# Tuning an antibody Fv against an Lrp/AsnC family regulator

The target, an Lrp/AsnC family transcriptional regulator from Thermoprotei: MKELLKDEAEIKRRLCEGLTGPTLSLVLDRRLVDIEAVRKVILKYEVGNLIDSRLLPLKGEAEQSFVLVIRLKEKECVASCDEKCGSRDTMCFGDCFFECLSSIRDEVESKLCR

The starting Fv: VH: QVQLVQSGAEVKKPGSSVKVSCKASGGTFSNSIISWVRQAPGQGLEWMGWILAYYGATNYAQKFQGRVIITADESSNTAYMELNSLKSEDTAVYYCAKHGFSGLPDVEDYYDENYIIWGQGTMVTVSS VL: DIVLTQTPLSLPVSLGDQASISCRSSQSSRKSQRLTEHHWYLQKPGQSPKLLIYKTSFRASGVPDRFSGSGSGTDFTLKISRVEAEDLGVYFCSQTNVRRRLTFGAGTKLELK

The predicted pose of the binder on its target:
Amino acid sequence: MKELLKDEAEIKRRLCEGLTGPTLSLVLDRRLVDIEAVRKVILKYEVGNLIDSRLLPLKGEAEQSFVLVIRLKEKECVASCDEKCGSRDTMCFGDCFFECLSSIRDEVESKLCR
Amino acid sequence: QVQLVQSGAEVKKPGSSVKVSCKASGGTFSNSIISWVRQAPGQGLEWMGWILAYYGATNYAQKFQGRVIITADESSNTAYMELNSLKSEDTAVYYCAKHGFSGLPDVEDYYDENYIIWGQGTMVTVSS
Amino acid sequence: DIVLTQTPLSLPVSLGDQASISCRSSQSSRKSQRLTEHHWYLQKPGQSPKLLIYKTSFRASGVPDRFSGSGSGTDFTLKISRVEAEDLGVYFCSQTNVRRRLTFGAGTKLELK
Repeated sequence: MKELLKDEAEIKRRLCEGLTGPTLSLVLDRRLVDIEAVRKVILKYEVGNLIDSRLLPLKGEAEQSFVLVIRLKEKECVASCDEKCGSRDTMCFGDCFFECLSSIRDEVESKLCR
Repeated sequence: QVQLVQSGAEVKKPGSSVKVSCKASGGTFSNSIISWVRQAPGQGLEWMGWILAYYGATNYAQKFQGRVIITADESSNTAYMELNSLKSEDTAVYYCAKHGFSGLPDVEDYYDENYIIWGQGTMVTVSS
Repeated sequence: DIVLTQTPLSLPVSLGDQASISCRSSQSSRKSQRLTEHHWYLQKPGQSPKLLIYKTSFRASGVPDRFSGSGSGTDFTLKISRVEAEDLGVYFCSQTNVRRRLTFGAGTKLELK
């Protein structure tokens, strides 16, 4: 069995590569990644209030196959943009949502990738 | 493997409206942006707008603001583009395209090997 | 709005030739450039566009390694190391901005001499 990814510098690099456009999207195979090491990086760089990490089962494979899904915590953007725009002004919501999301993305980049 | 299947060709009179459908099979729209892009005969590609159905969000190109309505029905995995007040200049092939919204991955999106997928196109002809 | 300028607009080749297509973006700020994704499509006659390269340099599923993308800032390039008959068609560059709005170049027709 080859070693799990647990090196802090490499985990940072992978997280920073997941920042694409206004978003963060990274899916890590649990069989290749030390989950606790990833969580330690999230805690150390104080981005836990900005990103979400969830362990999800890999569909259609063995019961022991899981992936760690890492993304921005966009729910705060939903709430603030609902308040600003109301639920029926979908154009206002679309603009607001992506501006909010890119702000969270920029904060993650500032804290984690500098 | 996700595929986008669009409704059939339409012939319309000036001043009328058209509503083109785009159905996803082998996956879902819920975590994806669905764009509508048109191509007039012998011309390039022109973006019209997108929808992100999971959040009820839309965005339209300025040229089409006020004439285009993009909607989605999550229960049927189908997106729609309605273009009103048709003119002969609106004669084109209309495409839907599912493209990555990488801020909303889930397990089903993990299996999607194609970052951007296009439908087969729908010819809309506007003539008297 | 982003303006993409493709050159050349027509590229006559012989099979086996190398081909290079350039795309220049009007995005001027480094923040906007960082938040913008660059893509390449091939459209064959009578077909919908198909993704070749996404995020500047990643090949889409099933795209042969004779296709490569590169670039940064405002200048992006698609290269084909050895043109095959199936590569003929119109190539479009595209950018997706922070609000996920799409912009397309005018296209480059790759055709036999």

The site combines a helical surface around F93, F97 and F98, strand residues such as S25 and R71, and loops bearing P22 and K59. Binder residues carry H: (heavy) or L: (light), target residues have no prefix, and numbering is sequential along each chain. Each candidate is built from the template, the best design so far. All structures and binding effects are model predictions, so experiments might show something different.

## 1. H:Y110->F

Think of H:Y110->F as a roughly neutral substitution for predicted binding. In CDR-H3, tyrosine rests against V27, L58 and V67. Phenylalanine keeps only V27, and neighboring H:Y111 lets go of K59. The hydroxyl seems dispensable here, but the template stays as it is.

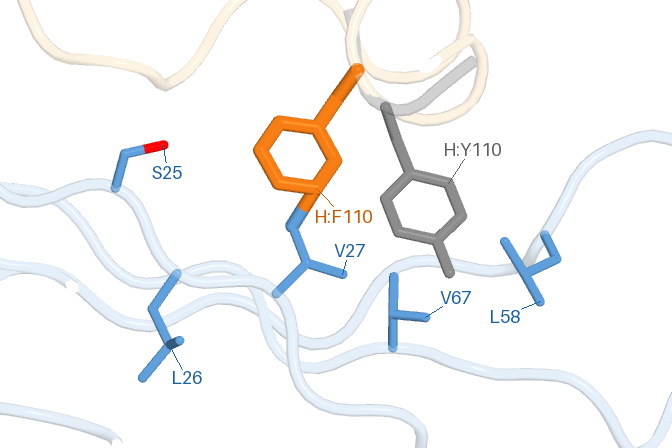
H:Y110->F near V27, L58 and V67, with the old side chain gray, the new one orange and target residues blue. Throughout, dashed lines are the polar contacts of just the one model drawn; only those that persist from model to model count as bonds in the text.

## 2. H:G100->P

If you make H:G100->P, predicted binding goes up sharply. Neither residue holds a lasting contact with the target, but the Fv resettles. H:F101 reaches P22 and H:L104 meets S25 and L26, while a few contacts fade, including H:I33 with F98. Proline restricts the backbone, so it may hold CDR-H3 in a useful shape. This candidate becomes the template.

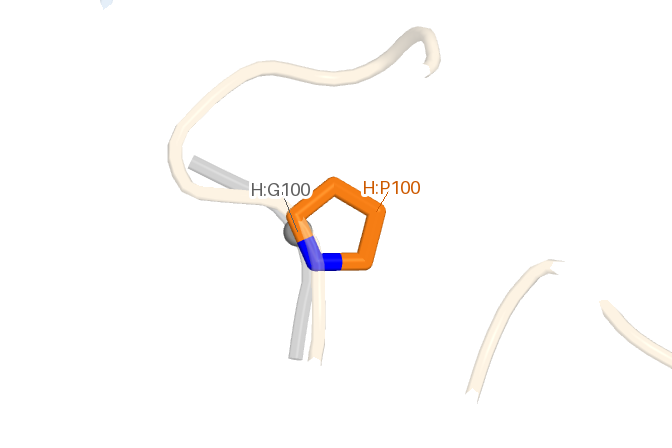
H:G100->P, with no target residue close enough to draw.

## 3. H:Y55->F, H:T58->S, H:D106->L

The candidate with H:Y55->F, H:T58->S and H:D106->L is predicted to be a much weaker binder than the template. In CDR-H2, phenylalanine gains F93 but loses the hydrogen bond to E74, while serine keeps its hydrogen bonds to T90 but fits less snugly. In CDR-H3, leucine replaces a salt bridge to R71 with simple contact. Any of these losses could matter.

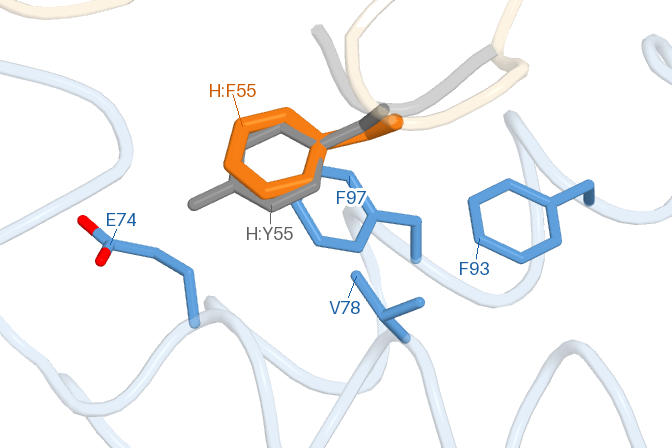
H:Y55->F among E74, V78, F93 and F97.

## 4. H:Y55->D, H:N59->Y, H:Y111->R

Next to the template, the candidate with H:Y55->D, H:N59->Y and H:Y111->R is expected to bind far worse. It cannot be placed reliably, so its contacts are unknown. In the template, H:Y55 bonds to E74, H:N59 grazes D95, and H:Y111 lies along L58 and K59. Aspartate near E74 and arginine near K59 could both meet repulsion, though neither is tested alone.

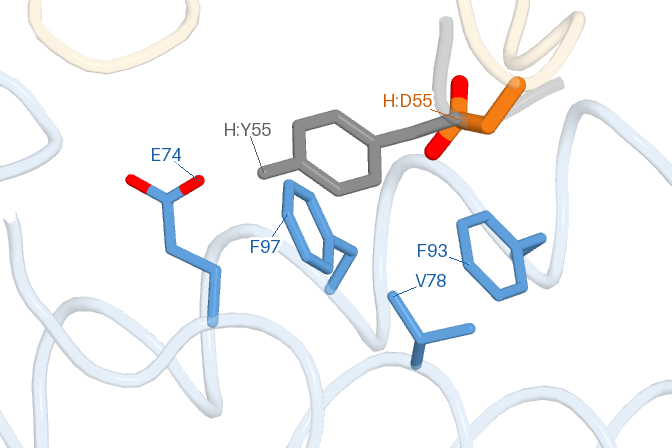
H:Y55->D near E74, V78, F93 and F97, with the candidate laid onto the template's pose.

## 5. L:V98->Y

Think of L:V98->Y as a large downgrade to predicted binding. This CDR-L3 valine touches P22, whereas tyrosine leaves P22 and hydrogen bonds to E99. The Fv moves, and H:F101 loses P22 and T23. The new bond apparently fails to repay the lost packing.

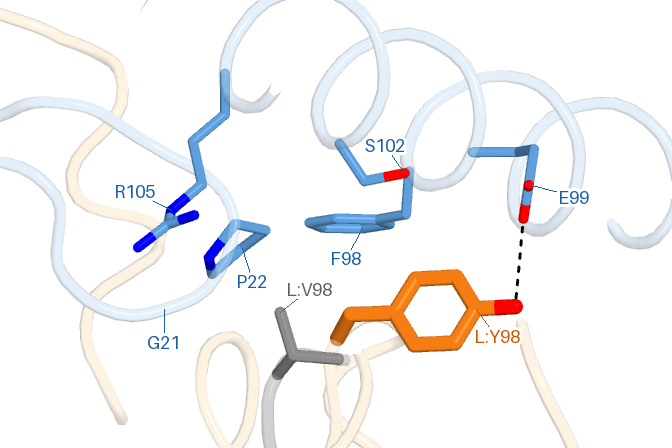
L:V98->Y near G21, P22, E99 and S102.

## 6. H:S102->P, L:L35->R, L:V98->F

If you make H:S102->P, L:L35->R and L:V98->F together, predicted binding rises greatly. The Fv repositions, and L:F98 nestles among T20, G21, P22, L72, L101, S102 and R105. Unlike tyrosine, it has no hydroxyl needing a partner, which may let it sit in this pocket.

In CDR-L1, leucine touched T20 and R105. Arginine stays beside R105 despite their like charges, adding a hydrogen bond to S102 and a salt bridge to D106. In CDR-H3, H:P102 trades serine's bond to S25 for contact with T23 and a backbone bond to R71. The credit cannot be divided, and all three substitutions enter the template.

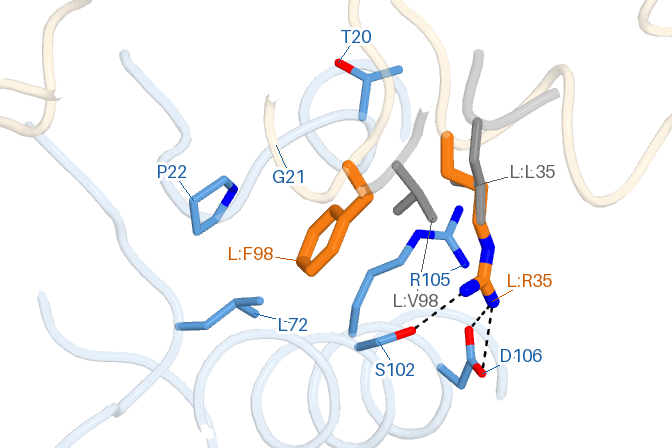
L:V98->F and L:L35->R near T20, P22, L72, S102, R105 and D106.

## 7. H:L52->A, H:Y110->R, L:R34->G

The candidate with H:L52->A, H:Y110->R and L:R34->G is modelled as a far weaker binder than the template. No dependable placement emerges. In the template, H:L52 only brushes F97, H:Y110 leans on P57 and K59, and L:R34 forms a salt bridge with E109. Losing that bridge or putting positive charge beside K59 might contribute.

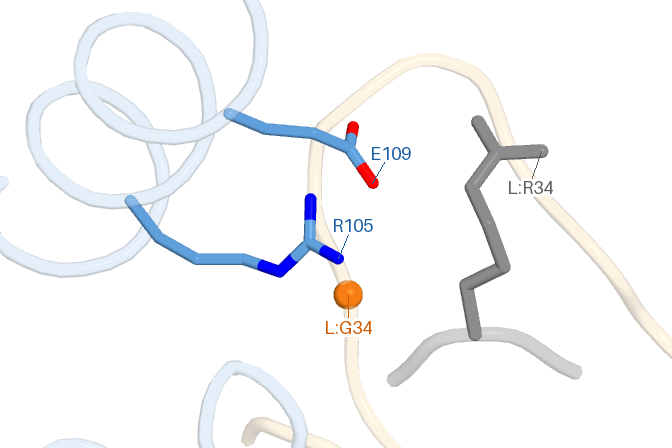
L:R34->G near R105 and E109, with the candidate laid onto the template's pose.

## 8. L:R99->H

Next to the template, the L:R99->H candidate is predicted to bind much worse. This CDR-L3 arginine lies against the target's F98 and pairs with E99. Histidine keeps F98 but loses the salt bridge, and H:W50 slips off F98 as the Fv moves. Shorter and mostly uncharged, histidine is probably a poor partner for this acidic patch.

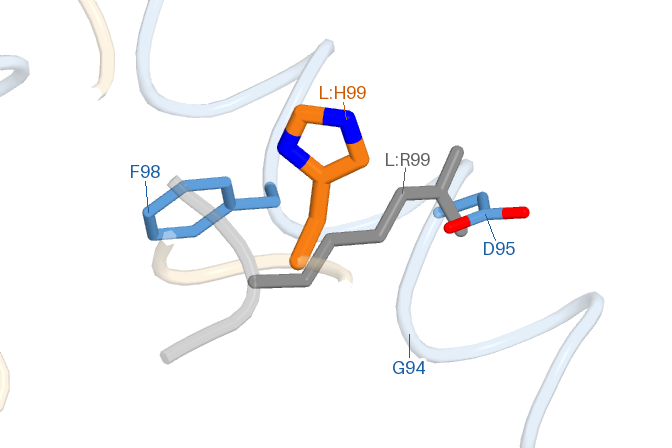
L:R99->H near G94, D95 and F98, with the template laid onto the new pose.

## 9. H:G103->N, H:Y110->K, L:R34->H

Think of H:G103->N, H:Y110->K and L:R34->H together as a major downgrade to computed binding. Glycine skimmed R54, L56 and R71, tyrosine touched P57 and K59, and arginine engaged R105 and E109. None of the replacements stays in contact, and the binding position changes. Both CDR-H3 and CDR-L1 lose holds, so no single cause stands out.

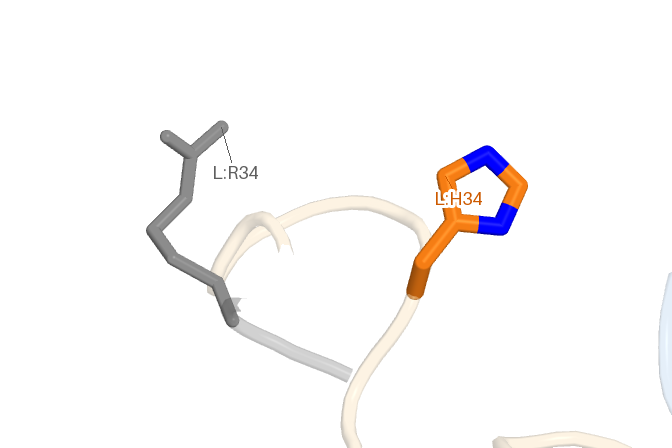
L:R34->H, with the template laid onto the new pose and no target residue close enough to draw.

## 10. H:G27->R, H:I33->V, H:Y110->P

If you make H:G27->R, H:I33->V and H:Y110->P, predicted binding drops steeply. The two CDR-H1 positions lose their faint contacts with K59 and F98, respectively. Proline meets L58 and V67 instead of P57 and K59, and H:G26 loses its backbone bond to K59. The altered pose may reflect a bent CDR-H3, a bulkier CDR-H1, or both.

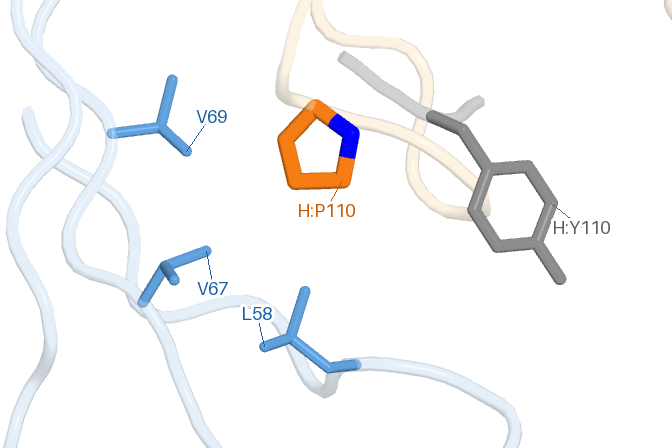
H:Y110->P near L58, V67 and V69, with the template laid onto the new pose.

## 11. H:I33->D

The H:I33->D candidate is expected to be a much weaker binder than the template. Isoleucine only grazes F98, and aspartate stays clear of it. That small change hardly explains the result, but the Fv also moves, breaking backbone bonds from CDR-H3 to R54 and R71. Isoleucine may support the surrounding loops in a way a small, charged residue cannot.

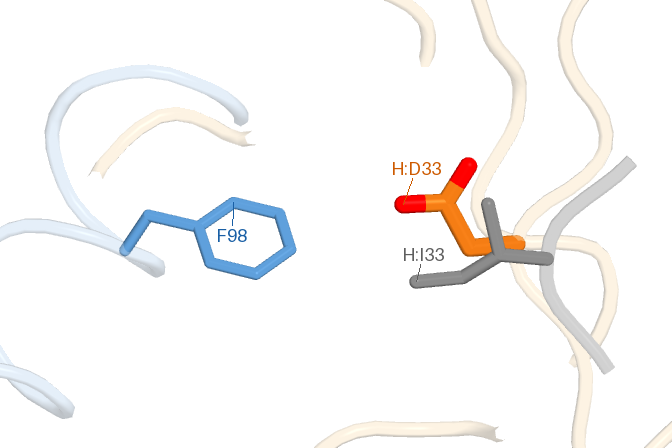
H:I33->D beside F98.

## 12. H:N31->R, L:F98->Y, L:R100->P

Next to the template, the candidate with H:N31->R, L:F98->Y and L:R100->P binds far worse in the prediction. Position H:31 is out of contact either way. In a changed pose, L:Y98 retains only S102 from the pocket, and L:P100 keeps the target's F98 but loses arginine's bond to the T20 backbone. This fits a pocket that disfavors the hydroxyl, although proline could also be responsible.

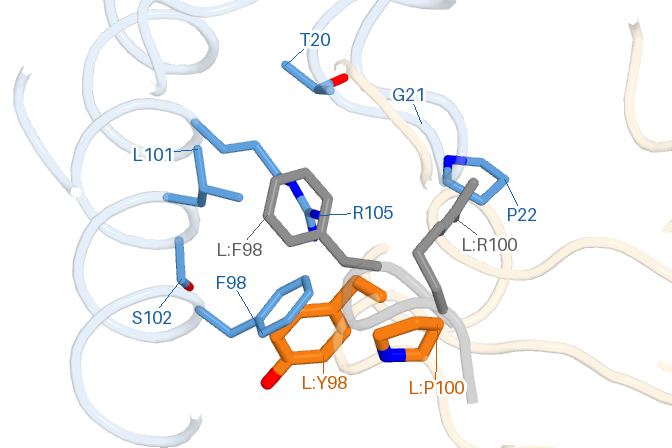
L:F98->Y and L:R100->P near T20, P22, F98, S102 and R105.

## 13. H:T58->V

Think of H:T58->V as a large step down in predicted binding. Threonine hydrogen bonds to T90 and the M91 backbone, and its own backbone also pairs with T90. Valine is similar in size but has no hydroxyl, and it merely skims both residues. H:N59 also loses its bond to D95. The hydroxyl probably helps pin CDR-H2 in place.

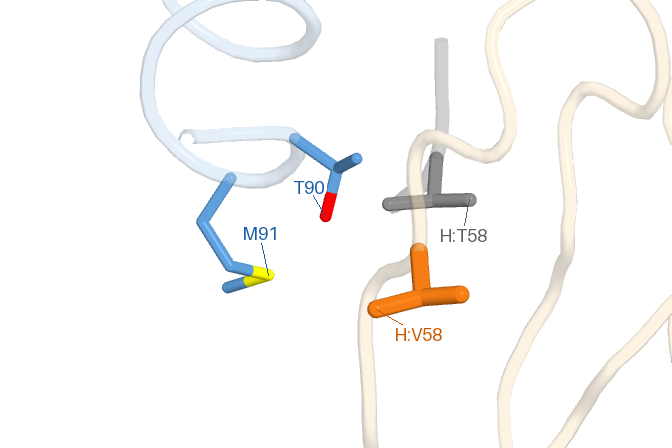
H:T58->V beside T90 and M91.

## 14. H:Y110->D

If you make H:Y110->D, expected binding falls a long way. Aspartate gives up tyrosine's contacts with P57 and K59 and finds no lasting partner, despite the lysine's opposite charge. H:D109 also loses L56. Since phenylalanine was tolerated in the starting Fv, the aromatic ring is likely what matters.

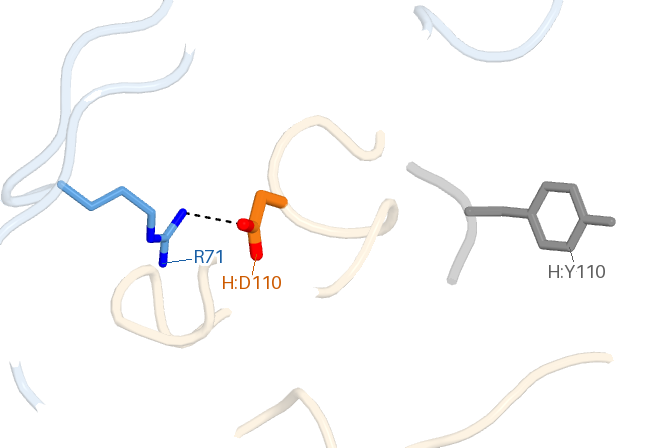
H:Y110->D near R71, with the template laid onto the new pose.

## What this target wants

Candidate 6 is the best overall, carrying H:G100->P, H:S102->P, L:L35->R and L:V98->F. It is predicted to bind far better than the starting Fv, with a confidently modelled interface.

The final Fv: VH: QVQLVQSGAEVKKPGSSVKVSCKASGGTFSNSIISWVRQAPGQGLEWMGWILAYYGATNYAQKFQGRVIITADESSNTAYMELNSLKSEDTAVYYCAKHPFPGLPDVEDYYDENYIIWGQGTMVTVSS VL: DIVLTQTPLSLPVSLGDQASISCRSSQSSRKSQRRTEHHWYLQKPGQSPKLLIYKTSFRASGVPDRFSGSGSGTDFTLKISRVEAEDLGVYFCSQTNFRRRLTFGAGTKLELK

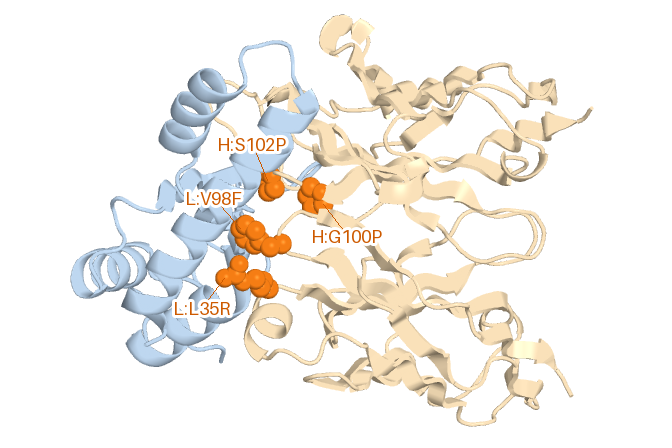
The final complex, with the target pale blue, the binder pale orange and side chains that differ from the start as orange spheres.

On the light chain, the predictions favor phenylalanine at L:98 in the pocket between P22 and L101, and arginine at L:99 facing E99. Arginines at L:34 and L:35 complement E109 and D106, though neither was tested alone.

On the heavy chain, they favor proline at H:100, threonine at H:58 against T90 and M91, isoleucine at H:33, and an aromatic ring at H:110. The best design also uses H:P102 beside T23, H:Y55 against E74 and the nearby hydrophobic patch, and H:Y111 along P57 to K59.

The modelled results argue against tyrosine at L:98, histidine at L:99, valine at H:58, and aspartate at H:33 or H:110. Even residues with little direct contact deserve care, since changing them can move the whole interface.